Engineer: This site on a GntR-family transcriptional regulator from Erysipelothrix mixes charged loops with polar and greasy helical surfaces, so an antibody Fv must compensate for the water it strips from them.

The target: MSLKNSSVAIYRQIIEYFELEIASGRLKAGDRIESIRALALFFKVNPNTVQKALNELERDGLIETDRTNGKFVTDKKDIIKKLRSELGRRYSVVFVEKTKTLGLDLEETLSLLKHEWEVGKDE

The starting Fv: VH: QITLKESGPTLVKPTQTLTLTCTFSGFSLSTEGYEVSWIRQPPGKALEWLASINSRDIKANNPSLKSRLTVTKDTSKNQVVLTMTNMDPVDTATYYCARMREYIEMEGEGNIWGQGTLVTVSS VL: DIQMTQSPSSLSTSVGDRVTITCRASQDIFKFLAWYQQKPGKAPKLLIYAADKLASGVASRFSGSGSGTDFTFTISSLQPEDVATYFCQQDLAFPFTFGQGTKLEIK

The predicted pose of the binder on its target:
Amino acid sequence: MSLKNSSVAIYRQIIEYFELEIASGRLKAGDRIESIRALALFFKVNPNTVQKALNELERDGLIETDRTNGKFVTDKKDIIKKLRSELGRRYSVVFVEKTKTLGLDLEETLSLLKHEWEVGKDE
Amino acid sequence: QITLKESGPTLVKPTQTLTLTCTFSGFSLSTEGYEVSWIRQPPGKALEWLASINSRDIKANNPSLKSRLTVTKDTSKNQVVLTMTNMDPVDTATYYCARMREYIEMEGEGNIWGQGTLVTVSS
Amino acid sequence: DIQMTQSPSSLSTSVGDRVTITCRASQDIFKFLAWYQQKPGKAPKLLIYAADKLASGVASRFSGSGSGTDFTFTISSLQPEDVATYFCQQDLAFPFTFGQGTKLEIK
Repeated sequence: MSLKNSSVAIYRQIIEYFELEIASGRLKAGDRIESIRALALFFKVNPNTVQKALNELERDGLIETDRTNGKFVTDKKDIIKKLRSELGRRYSVVFVEKTKTLGLDLEETLSLLKHEWEVGKDE
Repeated sequence: QITLKESGPTLVKPTQTLTLTCTFSGFSLSTEGYEVSWIRQPPGKALEWLASINSRDIKANNPSLKSRLTVTKDTSKNQVVLTMTNMDPVDTATYYCARMREYIEMEGEGNIWGQGTLVTVSS
Repeated sequence: DIQMTQSPSSLSTSVGDRVTITCRASQDIFKFLAWYQQKPGKAPKLLIYAADKLASGVASRFSGSGSGTDFTFTISSLQPEDVATYFCQQDLAFPFTFGQGTKLEIK
């Protein structure tokens, strides 16, 4: 049974995409958000779904509307820093959940995490 | 002052390829904020959108015609070119190019249309 | 595709009267709705954008309202020069789609 893909609303997947782009710095503070139509083409989704996602990002303060220039990534660094911390927490929760399901204890899990961290660092 | 002007043949035979050029002034596609659209109007009928292109070369074609349409731009010449293959008498229409607002939040001058050019498809 | 249904298809009224034209979208288009005026042999002229914002240089007797799927265009006091066809356009989604138009005449 593969409910994971069917259980995540498309507009939430769009929100998560932007959260990661902003938190990682691939979309920088002050960068323009693409138009609704361009984003709908990019994601291959209905434009009203894109608009719903952007409304939520704006409500959360991650993007802002400028009446002259459209929508932009917030320039408030504390908001971006808080987002980065929250995403890190979300990934950790999922990681812990999955490793506990495998029967790994904390010491085993930390050992695996440390090892995988060091492998990525050299490359 | 913003102007757009359509140029190209006014008479085309069935099966031939139509090429129309939109030459504009008072704005540029080197900066974001606008897109140029091609729209046609058959005599006595409703407007039909054909294709659009923006400053980042993001393109869209009407799905009902998309294999027949190509839109390109030359930013340095302030030109957008529409090519439409396999013309048929039902394609007889006035063809317009228009500068369209890419971001609805933008205030000021919005959608500005050229005068249009009548293209007759007849044997 | 988002279908735009306009009502009425034609309207005959007197100078000074209030004119109301409606437009309905087949899907939620928020405020991504424009109103145009087109006179015979001429290009469309933008009157209203973003459902309710007056385009630059357009007379204040023209107005628009609505959001979502139901939209209204109003001429507060009809003038002789307002004889034209009026139509809506959604600009949320490609393909851009247009209402079939309302032909406005003076009695």

Analyst: The structures are computed, and every binding effect is likewise a prediction rather than a measurement. H: and L: mark the binder's heavy and light chains, each numbered sequentially; target residues have no prefix.

Engineer: H:Glu105 in CDR-H3 lies against Thr65 and forms a salt bridge with Lys71. Describe the change in predicted affinity from H:Glu105→Gln.

Analyst: Predicted affinity falls sharply, and no reliable pose emerges. Glutamine keeps the size but drops the charge, suggesting that the charge matters.

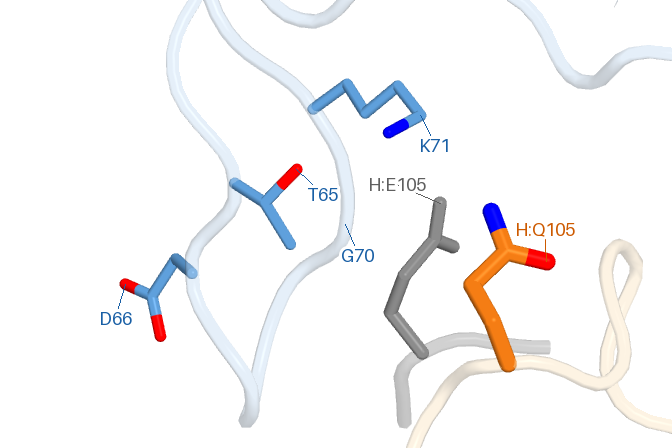
H:Glu105→Gln overlaid on the earlier pose near Thr65 and Lys71, with the old side chain gray, the new orange and target residues blue. In every panel, a dashed line is a polar contact in that particular model; the text follows the consensus of the predictions, so the two can differ.

Engineer: H:Arg56 in CDR-H2 pairs with Glu34. Consider H:Arg56→Tyr. Does it raise, lower or preserve predicted binding?

Analyst: It lowers it greatly, leaving the pose uncertain. A neutral ring probably cannot replace that salt bridge.

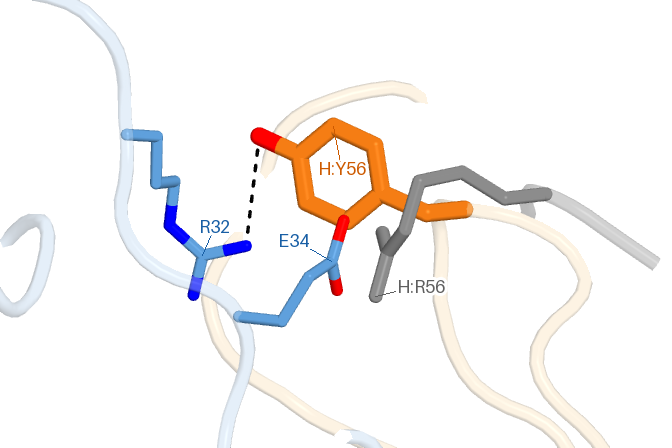
H:Arg56→Tyr beside Arg32 and Glu34.

Engineer: L:Phe30 in CDR-L1 rests on the helical residues Asn48 and Gln51. Does L:Phe30→Arg do anything to binding at all?

Analyst: Yes, it weakens predicted binding severely. No convincing complex results; perhaps a flexible, charged side chain covers this patch poorly.

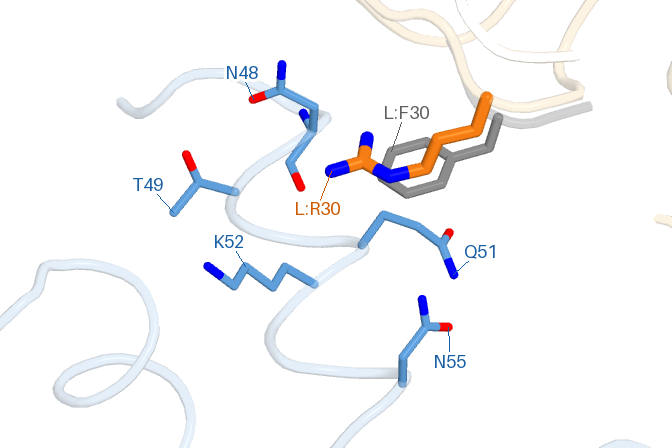
L:Phe30→Arg overlaid on the earlier pose near Asn48 and Gln51.

Engineer: H:Glu107 in CDR-H3 holds Arg67 through packing, a salt bridge and a hydrogen bond between backbones. Does H:Glu107→Arg make a weaker binder?

Analyst: Yes, it is predicted to be far weaker, with no dependable pose. Swapping attraction for repulsion is the likely cause.

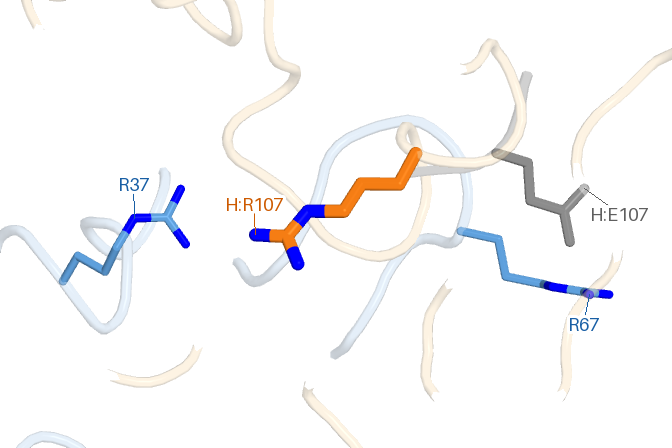
H:Glu107→Arg overlaid on the earlier pose near Arg37 and Arg67.

Engineer: H:Glu35 in CDR-H1 makes a salt bridge to Arg37, on a helix. Describe the effect of H:Glu35→His.

Analyst: Predicted affinity drops steeply, and the binder's placement is uncertain. Histidine presumably leaves Arg37 short of a countercharge.

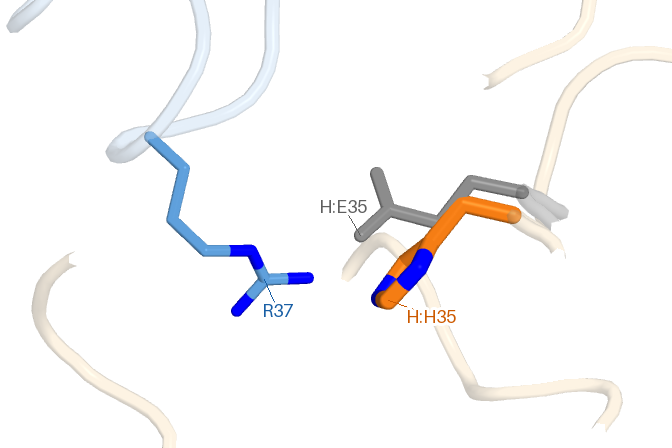
H:Glu35→His beside Arg37.

Engineer: L:Phe32 in CDR-L1 touches Ile36 and Gln51. Consider L:Phe32→Tyr. Does it raise, lower or preserve predicted binding?

Analyst: It raises it, and this variant becomes the working design. The ring stays against Ile36 while the added hydroxyl hydrogen-bonds to Gln51, which plausibly suits this half-greasy, half-polar spot. Elsewhere, H:Tyr103 gains a hydrogen bond to the Ile33 backbone and H:Met106 meets Thr68, though CDR-H3 loses some other packing.

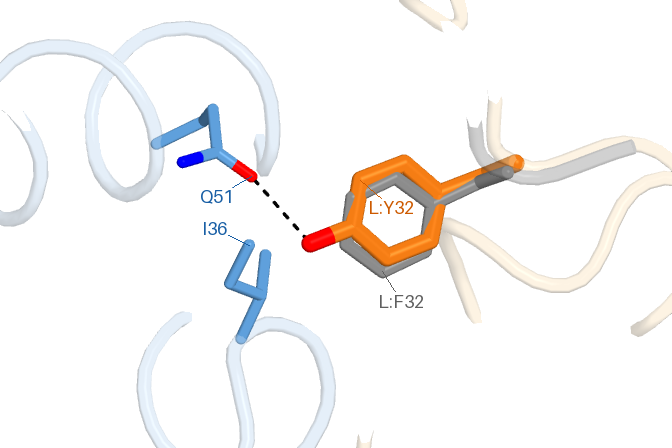
L:Phe32→Tyr beside Ile36 and Gln51.

Engineer: L:Phe94 in CDR-L3 sits against Arg37 and Leu41. Does L:Phe94→Tyr do anything to binding?

Analyst: Yes, it strengthens predicted binding and joins the working design. Tyrosine keeps Arg37 but leaves Leu41, and L:Ala93 loses touch with Pro47. These contacts don't explain the gain.

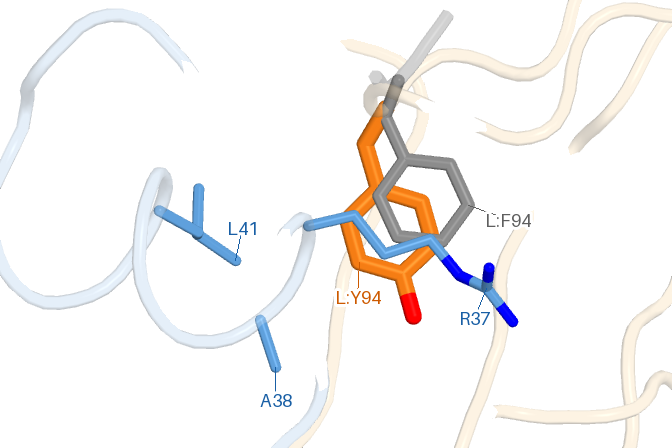
L:Phe94→Tyr beside Arg37, Ala38 and Leu41.

Engineer: H:Arg56 still pairs with Glu34. Does H:Arg56→His make a weaker binder?

Analyst: Yes, much weaker in the prediction, without a trustworthy pose. Like tyrosine, the mostly neutral histidine probably fails to supply the positive charge that Glu34 favors.

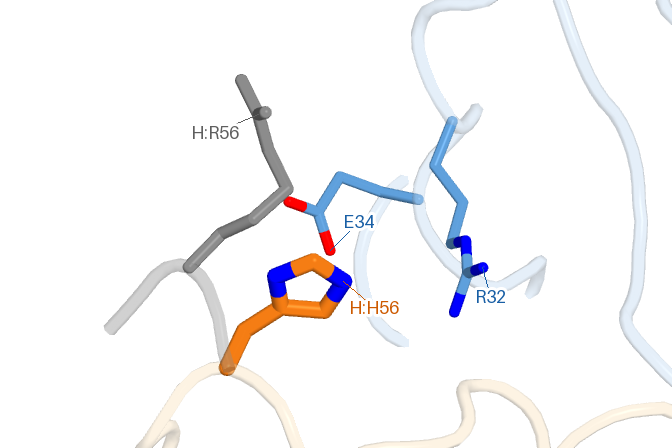
H:Arg56→His beside Arg32 and Glu34.

Engineer: H:Glu105 touches Thr65 and bridges to Lys71. Describe what H:Glu105→Asp does to affinity.

Analyst: Predicted affinity falls a long way. Aspartate keeps the charge but makes no lasting target contact, probably because it is one carbon shorter. Together with the glutamine variant, this suggests that both reach and charge matter.

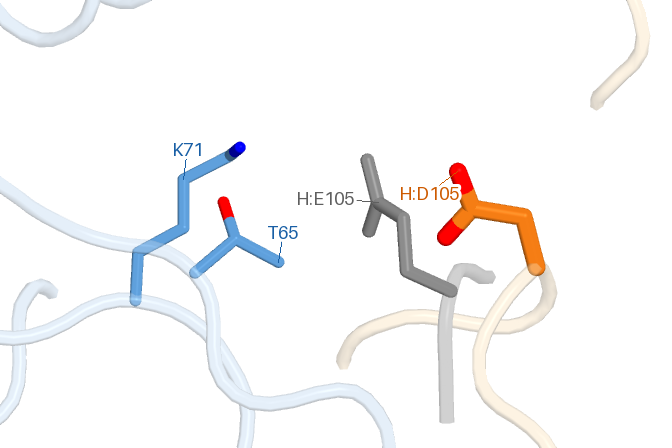
H:Glu105→Asp beside Thr65 and Lys71.

Engineer: H:Tyr103 in CDR-H3 hydrogen-bonds to the Ile33 backbone and contacts Ser35, Gly70 and Lys71. Consider H:Tyr103→Arg. Is binding raised, lowered or preserved?

Analyst: Predicted binding is roughly preserved, and the working design keeps tyrosine. Arginine retains the Ile33 bond and Ser35 contact and adds a salt bridge to Glu34. However, it lies against the like-charged Arg32, and H:Glu105 loses its bridge to Lys71, so gains and losses may cancel.

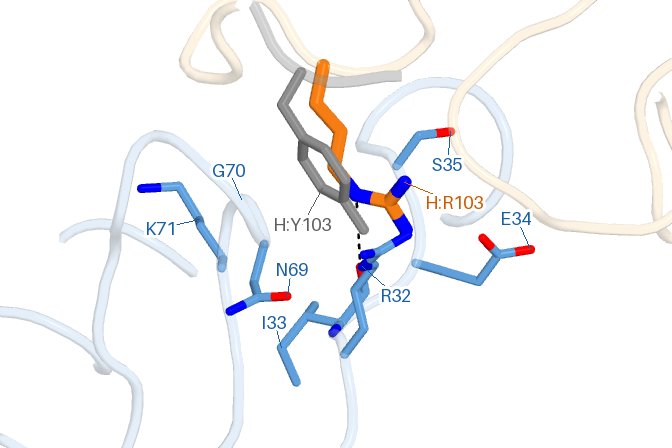
H:Tyr103→Arg among Arg32, Ile33, Glu34 and Ser35.

Engineer: L:Phe30 now touches only Asn48. Does L:Phe30→Ile change binding at all?

Analyst: Yes, predicted binding strengthens, and the mutation is carried forward. Isoleucine contacts both Asn48 and Gln51. L:Asp28 gains a backbone hydrogen bond to Asn48, and H:Tyr103 now hydrogen-bonds to Arg32. A compact, branched hydrophobic group may fit this helix better than phenylalanine or arginine.

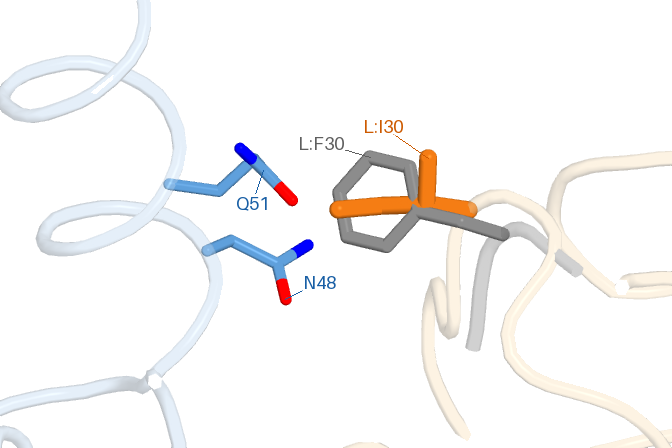
L:Phe30→Ile beside Asn48 and Gln51.

Engineer: H:Glu102 in CDR-H3 sits near another acid, Glu34. Describe the change from H:Glu102→Met.

Analyst: Predicted affinity holds about steady, so glutamate stays. Methionine removes the like-charge pairing and touches Ser35, while H:Thr31 gains a backbone hydrogen bond to Arg32. The repulsion may simply cost little.

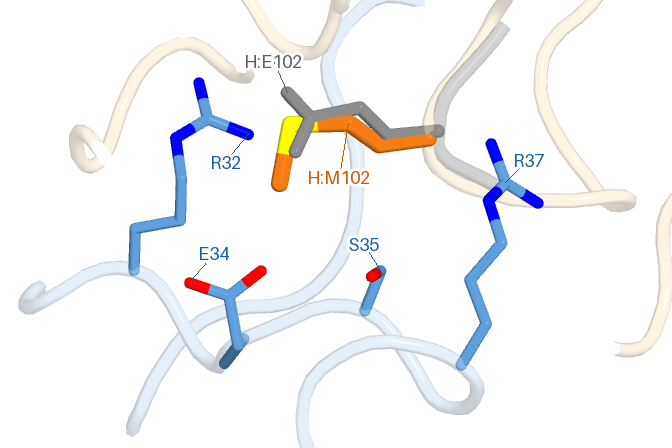
H:Glu102→Met near Glu34 and Ser35.

Engineer: H:Glu107 still has its salt bridge, packing and backbone bond with Arg67. Consider H:Glu107→Tyr. Does it raise, lower or preserve predicted binding?

Analyst: It lowers it substantially. The backbone bond and packing survive, which points to the missing salt bridge. H:Tyr103 also loses its bond to Arg32, and H:Met106 its contact with Thr68.

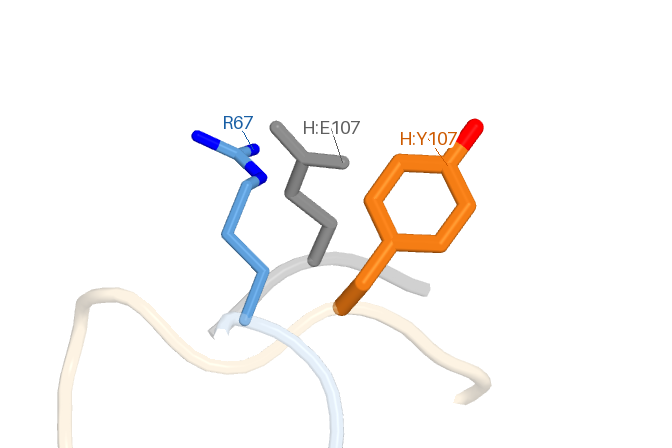
H:Glu107→Tyr beside Arg67.

Engineer: In the working design, H:Tyr103 hydrogen-bonds to Arg32 and Ile33 and lies against Glu34, Ser35, Gly70 and Lys71. Does H:Tyr103→Leu do anything to binding?

Analyst: Yes, it greatly weakens predicted binding. Leucine touches only Ser35 and Gly70. Tyrosine and arginine both reach the Ile33 backbone with a hydrogen-bond donor, which may be what leucine is missing.

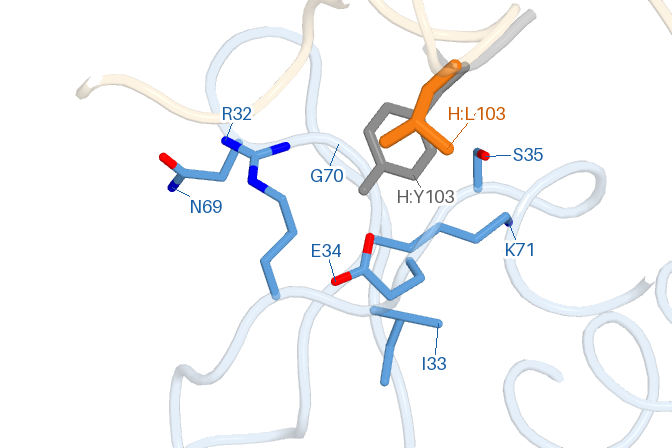
H:Tyr103→Leu near Ile33, Ser35 and Gly70.

Engineer: H:Met106 in CDR-H3 leans on the loop residue Thr68. Does H:Met106→Pro make a weaker binder?

Analyst: Yes, it is expected to be far weaker. Proline keeps Thr68 and adds Gly70, though H:Tyr103 loses its bond to Arg32. The contacts hardly explain so large a drop; proline's constrained backbone may strain CDR-H3.

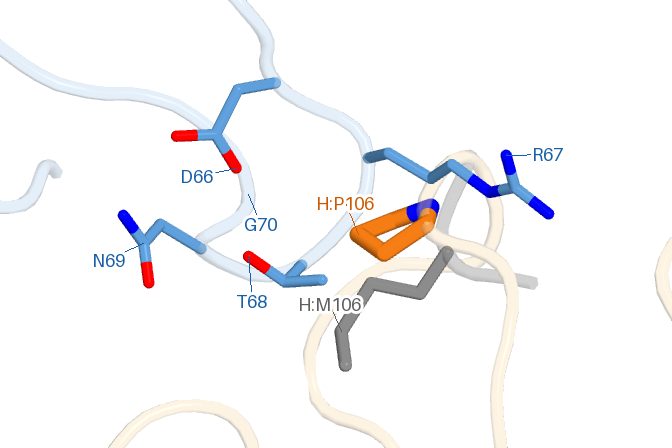
H:Met106→Pro near Thr68 and Gly70.

Engineer: Given H:Glu107's charge pairing with Arg67, describe the effect of H:Glu107→Gln.

Analyst: Predicted affinity falls heavily. As with tyrosine, the backbone bond and packing remain, while the salt bridge and the neighboring Arg32 bond and Thr68 contact go. Glutamine nearly matches glutamate's shape, so negative charge looks like the requirement.

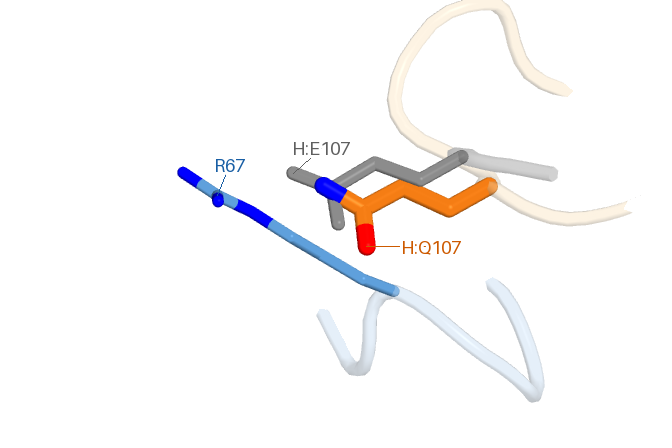
H:Glu107→Gln beside Arg67.

Engineer: L:Asp91 in CDR-L3 hydrogen-bonds through its backbone to Arg37. Consider L:Asp91→Phe. Does predicted binding rise, fall or hold?

Analyst: It falls sharply. The backbone bond persists, and packing shifts elsewhere offer no clear explanation. Added bulk or the loss of an acid near Arg37 could be responsible.

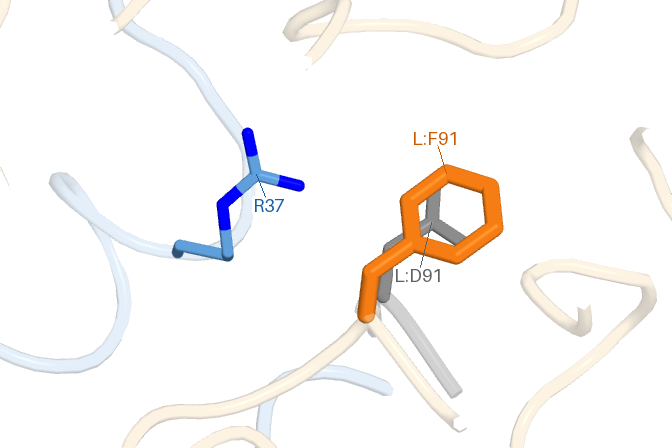
L:Asp91→Phe beside Arg37.

Engineer: Which variant ranks best overall?

Analyst: The one combining L:Phe30→Ile, L:Phe32→Tyr and L:Phe94→Tyr, which is predicted to bind far better than the start. Its interface is modeled with confidence, and there L:Tyr94 also hydrogen-bonds to Arg37.

Its sequence: VH: QITLKESGPTLVKPTQTLTLTCTFSGFSLSTEGYEVSWIRQPPGKALEWLASINSRDIKANNPSLKSRLTVTKDTSKNQVVLTMTNMDPVDTATYYCARMREYIEMEGEGNIWGQGTLVTVSS VL: DIQMTQSPSSLSTSVGDRVTITCRASQDIIKYLAWYQQKPGKAPKLLIYAADKLASGVASRFSGSGSGTDFTFTISSLQPEDVATYFCQQDLAYPFTFGQGTKLEIK

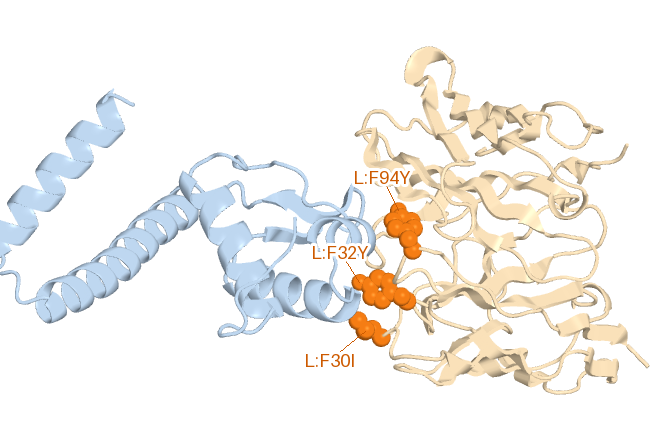
The whole complex, with the target pale blue, the binder pale orange, and L:Ile30, L:Tyr32 and L:Tyr94 as orange spheres.

Engineer: What does this target want from a binder?

Analyst: On the heavy chain, the predictions favor matched charges with enough reach: H:Glu35 for Arg37, H:Arg56 for Glu34, H:Glu105 for Lys71 and H:Glu107 for Arg67. They also favor a long hydrogen-bond donor, tyrosine or arginine, at H:103, whereas H:102 accepts either glutamate or methionine.

On the light chain, they favor compact, hydrophobic L:Ile30 against Asn48 and Gln51, and rings bearing hydroxyls: L:Tyr32 by Ile36 and Gln51, and L:Tyr94 by Arg37. They argue against neutralizing, shortening or reversing those salt-bridge partners, and against arginine at L:30, leucine at H:103, proline at H:106 and phenylalanine in place of L:Asp91.